The target is the KANL3/Tex30 alpha/beta hydrolase-like domain-containing protein.

Target sequence: MPQDDELPTPRGPARADQDDELPTPRGPARVDTDVPTGAPSALLVLGHGAGGDVDAPDLRALRDAAVGAGLVVARVTQPYRVAGRRAPAPAGHLDEAWTAVLAVLRQRHPGVPLLVGGRSSGARVACRTAPAVGAAGVVALAFPLHPPSSPERSRAAELATGLPTLVVNGDRDPFGVPEPGPGVSVVTRPGERHDLRKDPAGTAALVCDWLHSQAWTQT

Starting nanobody, numbered sequentially along the chain: QVQLAETGGGLVQPGGARTLSCAASESNIRFATMGWYRQAPGKPRELVAEIIGNVYPRYGDSLKGRFTISRDNAANTVNLQMNNLAPEDTALYYCNAIRFRGVNVYEYWGQGTQVTVSS

All structures and outcomes here are computed predictions, with no binding measurements behind them.

Q: What does Phe100Leu, in the binder's CDR3 loop, do?

A: Predicted affinity is much lower. In the starting design, Phe100 lies against the target's strand residues Leu166 and Val187 and helix residues Leu206, Asp209 and Trp210. With leucine, the model cannot place the binder reliably. Leucine is hydrophobic too, but probably lacks the breadth to cover this largely nonpolar patch. The starting design remains the parent sequence.

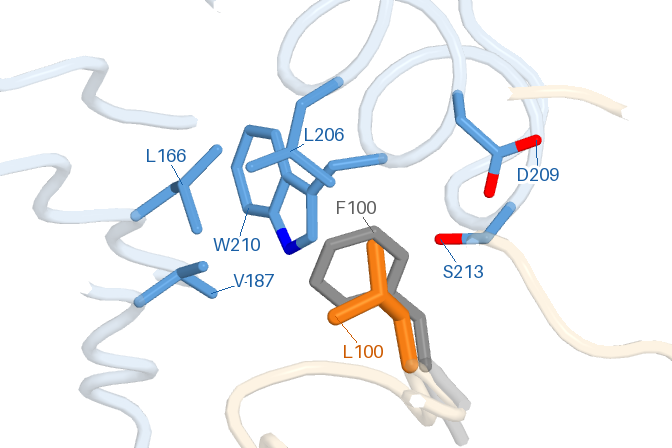
Phe100Leu is overlaid on the earlier pose, with the old side chain gray, the new one orange and target residues, including Leu166, Leu206 and Trp210, blue. Here and below, any dashes link polar atoms that lie close in one sampled model; the text goes by what most predictions agree on, which may be fewer bonds.

Q: How does Asn104Asp, also in CDR3, fare?

A: It is disfavored by the calculation and dropped. Asn104 only grazes target Ser185, yet the aspartate variant has no dependable pose. The replacement adds a negative charge with little change in shape, and so faint a contact does not explain the loss.

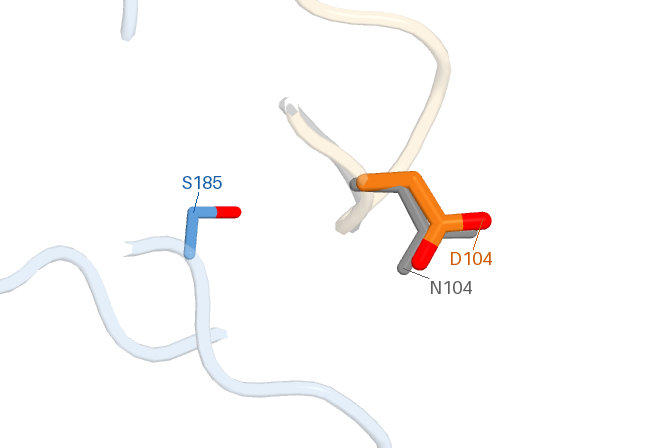
Asn104Asp is shown beside target Ser185.

Q: What if Arg30His in CDR1 is paired with Phe100Pro?

A: The pair is predicted to be very harmful and is not kept. Arg30 forms a salt bridge with target Asp209 and rests against His212, while the variant's position is uncertain. Histidine is shorter and mostly uncharged, and proline removes the aromatic ring at 100 while constraining the backbone. Either replacement could be responsible.

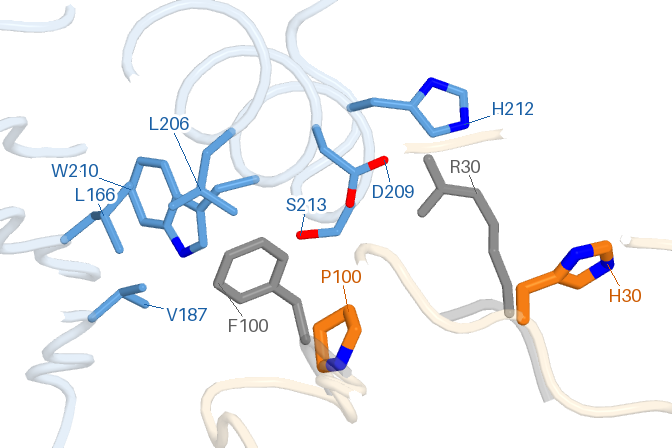
Arg30His and Phe100Pro are overlaid on the earlier pose near target Leu206, Asp209, Trp210 and His212.

Q: What happens with Ile52Gln in CDR2?

A: The binder is far less likely to bind, by the model, so isoleucine stays. Ile52 sits on the target helix at Gly202, Ala205 and Leu206, and no convincing pose emerges with glutamine. Those target side chains offer no hydrogen-bonding partners, so a polar amide would probably give up water for little in return.

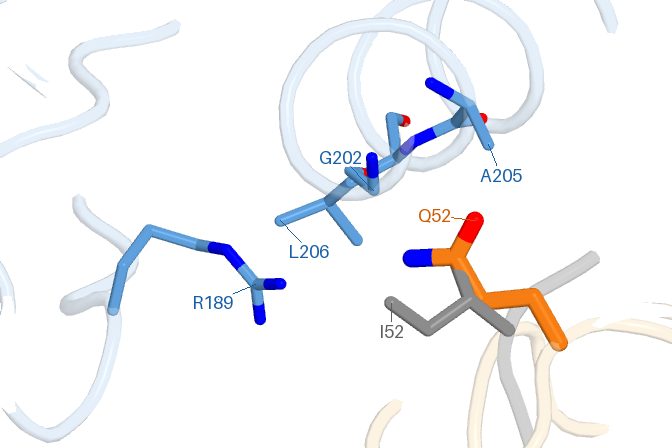
Ile52Gln is overlaid on the earlier pose beside target Arg189, Gly202, Ala205 and Leu206.

Q: Back in CDR3, what is the effect of Phe100Thr?

A: The predicted effect is strongly negative, and the parent sequence stands. The model again fails to settle on a pose. Small and partly polar, threonine seems poorly equipped to span the surface from target Leu166 to Trp210 as phenylalanine does.

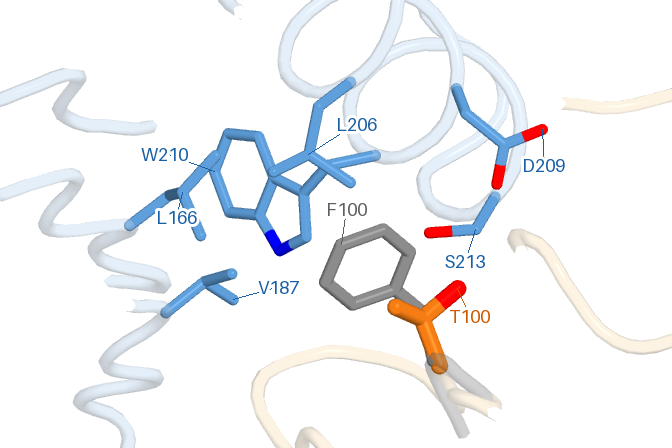
Phe100Thr is overlaid on the earlier pose among target Leu166, Val187, Leu206 and Trp210.

Q: How do Thr33Leu in CDR1 and Val103Pro in CDR3 perform together?

A: Predicted affinity is much higher, and this becomes the parent sequence. Thr33 hardly reaches target Leu206, whereas leucine packs against it, a natural match of nonpolar side chains. Pro103 keeps valine's backbone hydrogen bond to target Ser185 but loses its packing on Pro164 and Gly183, and binder Val105 loses contact with target Val187. Better packing at 33 or a stiffer CDR3 might outweigh those losses, but this trial cannot separate the two.

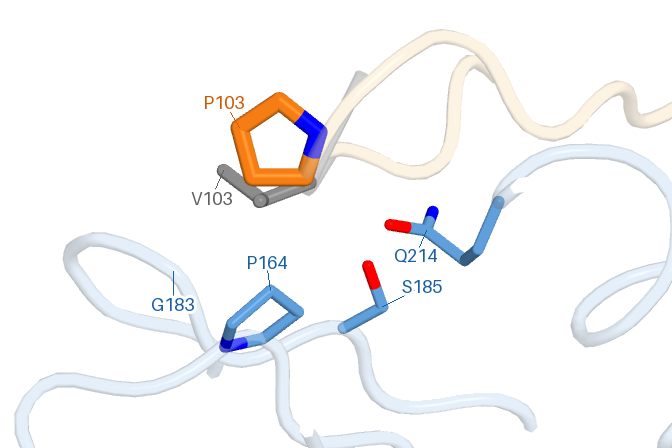
Val103Pro is shown with target Pro164, Gly183, Ser185 and Gln214.

Q: What comes of Glu107His, toward the end of CDR3?

A: It is strongly favored by the calculation and joins the parent sequence. Glu107 has no persistent target contact, and histidine only brushes target Val186. Removing a negative charge may help against a site that includes the target's Glu192, Asp199 and Asp209, but the contacts alone do not account for so large a gain.

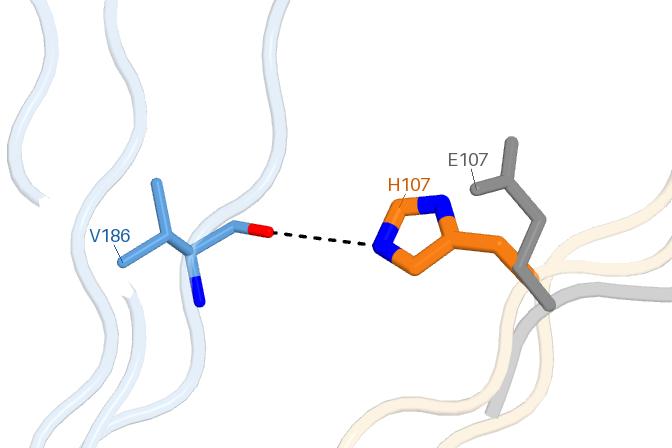
Glu107His is shown beside target Val186.

Q: What does the calculation make of Glu50Ala in CDR2?

A: It predicts much lower affinity, so glutamate is retained. Glu50 forms a salt bridge with target Arg189, although it also lies near the negatively charged Asp199. Alanine can take part in neither interaction, and the variant cannot be placed with confidence. The attraction apparently matters more than the repulsion.

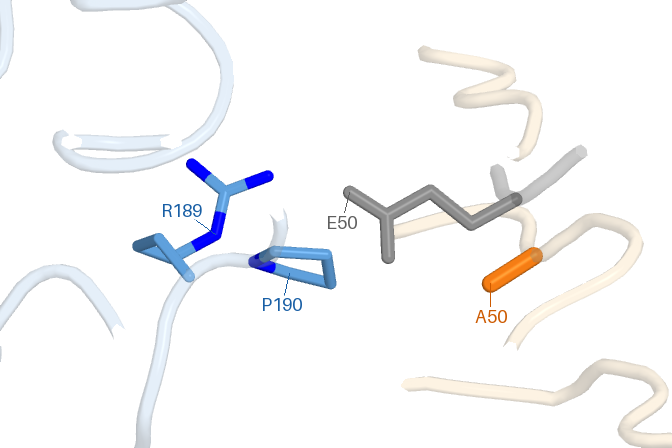
Glu50Ala is shown with target Arg189 and Pro190.

Q: What about Arg101Ser and Asn104Asp together in CDR3?

A: By the model, this variant is far less likely to bind, and it is set aside. Arg101 has no lasting target contact, while serine just reaches target Ser213. Position 104 grazes target Ser185 before and after, and binder Gly102 gains a backbone hydrogen bond to Ser213. These contacts do not explain the drop. Both replacements make the binder more negative, which may suit this site poorly.

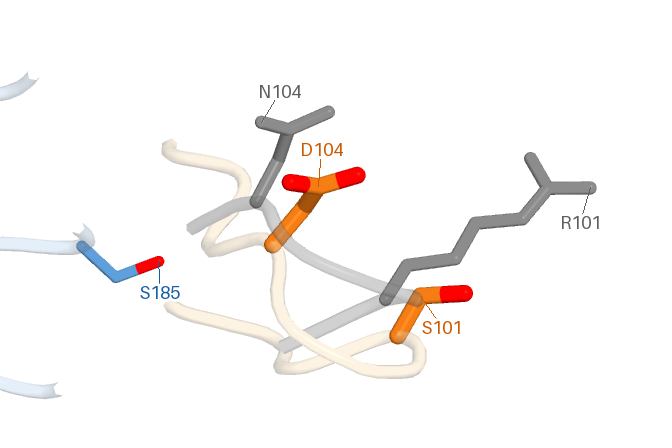
Arg101Ser and Asn104Asp are shown with target Ser185.

Q: How does CDR2 respond to Ile52Leu with Val55Thr?

A: The predicted effect is sharply negative, and neither is carried forward. Ile52 covers target Gly202, Ala205 and Leu206, Val55 has no consistent contact, and the variant's pose is unresolved. Leucine branches differently from isoleucine, so the helix may require a particular shape as well as a nonpolar partner. A contribution from Val55Thr cannot be excluded.

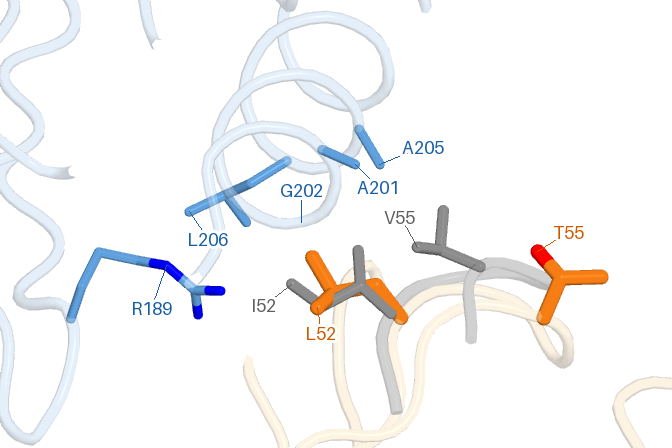
Ile52Leu and Val55Thr are shown with target Arg189, Ala201, Gly202, Ala205 and Leu206.

Q: What does Asn104Asp do alone in the current parent sequence?

A: It is again predicted to be harmful and is left out. Aspartate skims target Ser185 just as asparagine does. Binder Gly102 gains a backbone hydrogen bond to target Ser213, and Pro103 gains one to Trp210 along with packing on Pro164, so extra contacts need not mean a better prediction. The added charge may be the cost. The loss is smaller than with Arg101Ser included, suggesting that removing the arginine also hurts.

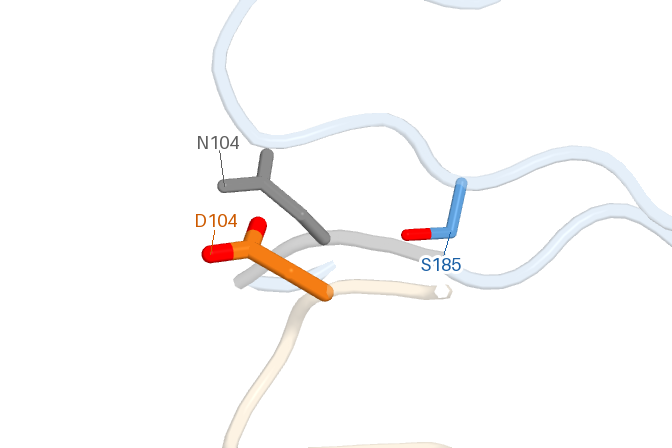
Asn104Asp is shown next to target Ser185.

Q: What is the result of Tyr56Thr in CDR2?

A: The binder is more likely to bind, by the model, and Thr56 enters the parent sequence. In the starting design, Tyr56 hydrogen-bonds to target Asp199 and lies against Ala201 and Gly202. By this trial it has no stable contact, and neither does threonine. The gains appear elsewhere: binder Val55 packs against target Ala201, Leu33 regains its packing on Leu206, and Gly102 makes a backbone hydrogen bond to Ser213. Removing a bulky, idle ring may let the loops settle closer.

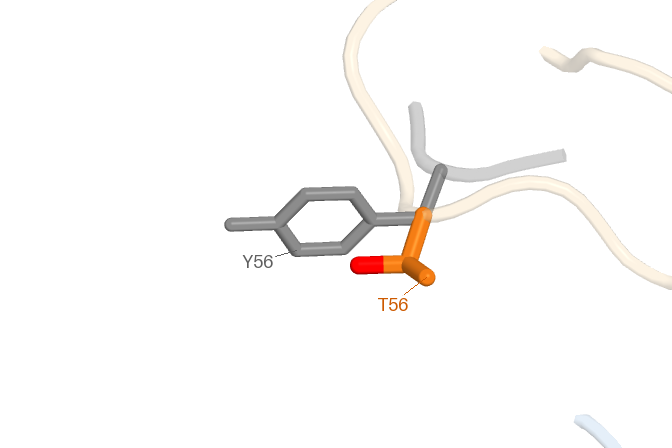
Tyr56Thr is shown with no target residue near enough to draw.

Q: How does Ile98Ser, near the start of CDR3, compare?

A: It is predicted to be harmless, but brings no clear gain, so the parent sequence keeps isoleucine. Ile98 only brushes target Val187, and serine makes no regular contact. That light touch seems to contribute little.

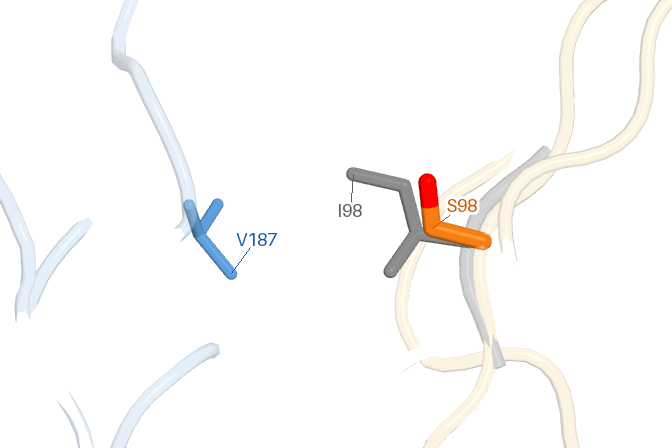
Ile98Ser is shown beside target Val187.

Q: What does Phe100Leu do in this background?

A: Once more, predicted affinity is far lower, and the replacement is rejected. Phe100 still occupies the patch formed by target Leu166, Val187, Leu206, Asp209 and Trp210, and leucine again leaves the pose in doubt. The gains elsewhere apparently cannot make up for the missing ring.

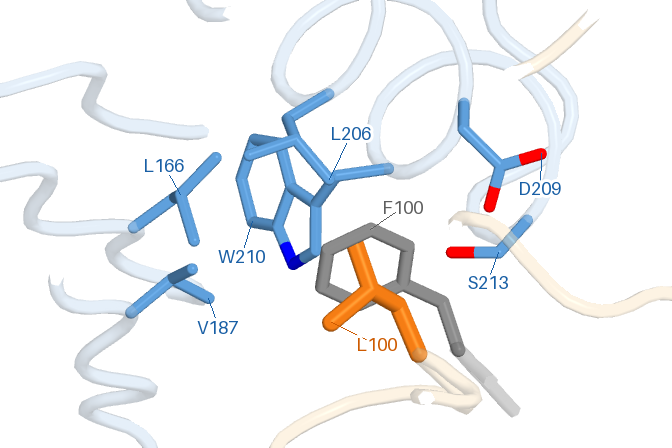
Phe100Leu is shown among target Leu166, Val187, Leu206, Asp209 and Trp210.

Q: And Phe100Gly?

A: It is heavily disfavored by the calculation, so Phe100 stays. The binder adopts a different pose, in which glycine merely skims target Ala205, Leu206 and Asp209. With no side chain to fill the patch and a more flexible backbone, CDR3 probably loses its anchor.

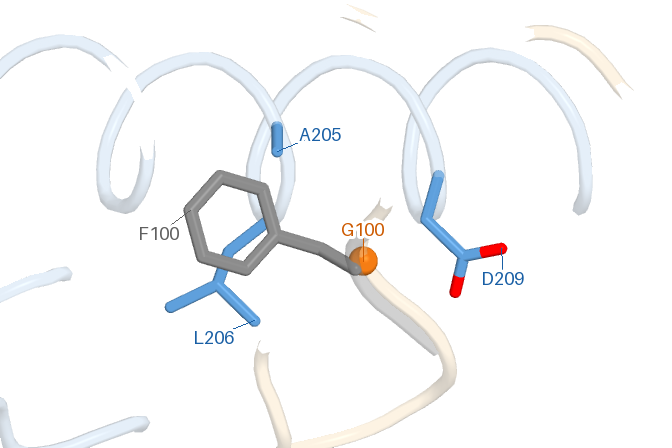
Phe100Gly is shown near target Ala205, Leu206 and Asp209, with the old binder overlaid on the new pose.

Q: What happens when Pro103Val restores the original CDR3 residue?

A: The reversal is predicted to be very harmful, and proline is kept. Pro103 now packs against target Pro164 and Gln214, with backbone hydrogen bonds to Ser185 and Trp210. Valine retains only the Ser185 bond and leans on Gly183 instead. Binder Val105 recovers its contact with target Val187 but loses its own backbone bond to Ser185, while Leu33 parts from Leu206 and Gly102 from Ser213. This trial isolates a benefit from proline, plausibly through shaping the loop, though the separate value of Leu33 remains unknown.

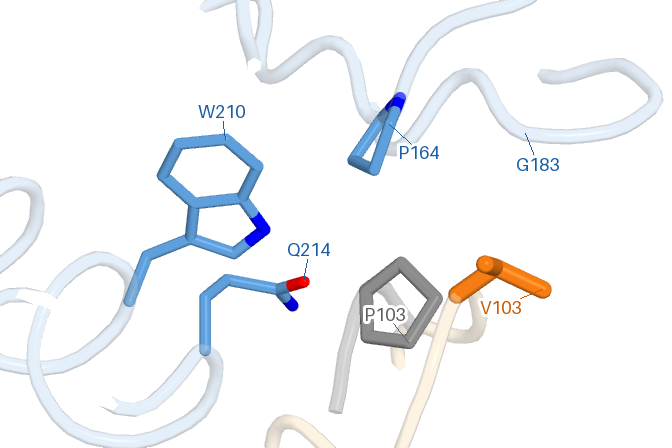
Pro103Val is shown with target Pro164, Gly183, Trp210 and Gln214.

Q: How does Val105Phe in CDR3 turn out?

A: Predicted affinity falls a long way, leaving the parent sequence unchanged. Val105 rests on target Ser185 and forms a backbone hydrogen bond with it. In the variant the pose changes, and Phe105 lies against target Leu166, Val187 and Leu206, which Phe100 normally covers. The second ring may compete for that patch and disrupt the original arrangement.

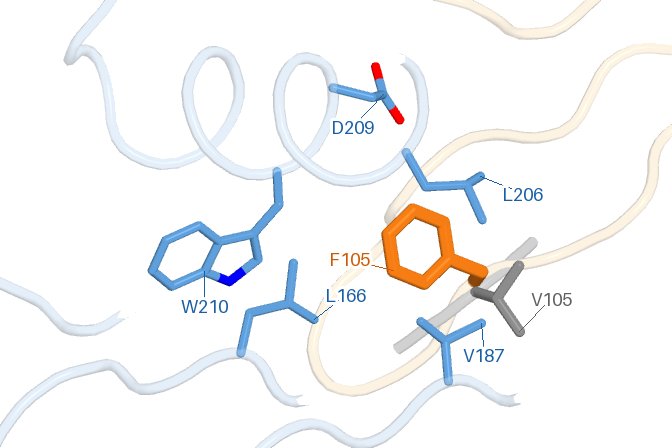
Val105Phe is shown near target Leu166, Val187 and Leu206, with the old binder overlaid on the new pose.

Q: What follows from combining Arg58Ile in CDR2 with Phe100Lys?

A: The predicted effect is strongly negative, and the pair is discarded. Arg58 hydrogen-bonds to the backbone of target Pro190 and lies against Asp199, despite the nearby positive charge of Arg189. The variant yields no trustworthy pose. Isoleucine's side chain cannot make that bond, and lysine brings a charge to a mostly nonpolar patch. Earlier trials suggest that losing Phe100 could suffice, so the cost of Arg58Ile is unknown.

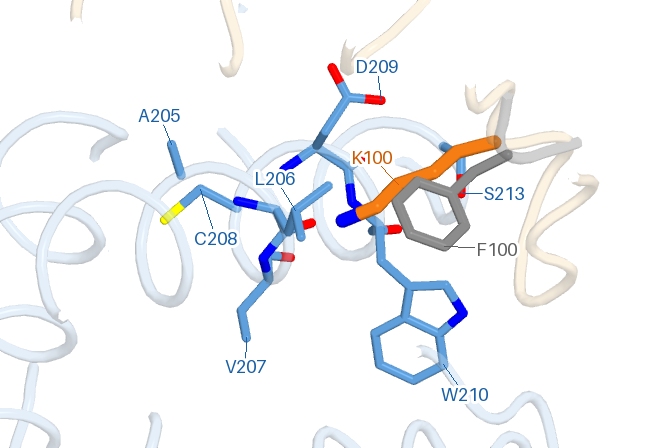
Phe100Lys is overlaid on the earlier pose near target Ala205, Leu206, Asp209 and Trp210.

The best design overall carries Thr33Leu, Tyr56Thr, Val103Pro and Glu107His. Its predicted affinity is much higher than the starting design's, and its interface is modelled with confidence.

Final sequence: QVQLAETGGGLVQPGGARTLSCAASESNIRFALMGWYRQAPGKPRELVAEIIGNVTPRYGDSLKGRFTISRDNAANTVNLQMNNLAPEDTALYYCNAIRFRGPNVYHYWGQGTQVTVSS

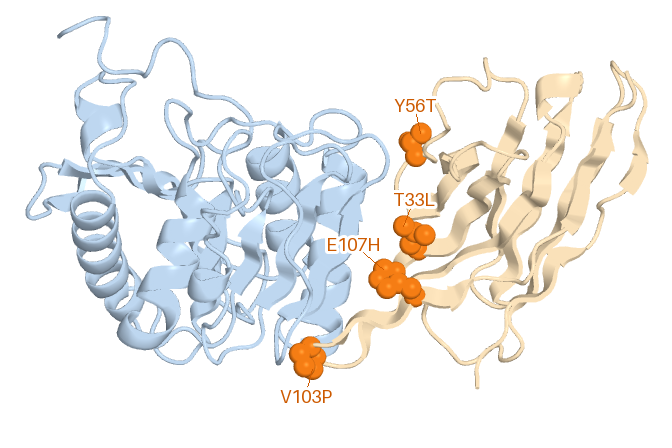
The final complex is shown with the target pale blue, the binder pale orange and the side chains from Thr33Leu, Tyr56Thr, Val103Pro and Glu107His as orange spheres.

The predictions favor a binder built around Phe100, whose ring covers the patch between the target's strands and helix at Leu166, Val187, Leu206 and Trp210. They also favor nonpolar Ile52 against that helix, acidic Glu50 opposite target Arg189, and rigid Pro103 with compact Val105, in a CDR3 whose backbone hydrogen-bonds to target Ser185, Trp210 and Ser213. At the binder's margins, threonine is preferred to tyrosine at 56 and histidine to glutamate at 107, while position 98 tolerates serine.

Other contacts support the modelled interface without having been tested singly. Binder Leu33 meets target Leu206, Tyr37 and Leu47 pack against Pro190, and Arg58 bonds to that proline's backbone. Binder Arg30 and Asp61 form salt bridges with target Asp209 and Lys198, respectively.

The predictions disfavor giving up the ring at binder position 100, adding a rival ring at 105, putting a polar amide at 52, removing the acid at 50 or returning to valine at 103. Making CDR3 more negative also appears costly, even at positions that scarcely reach the target.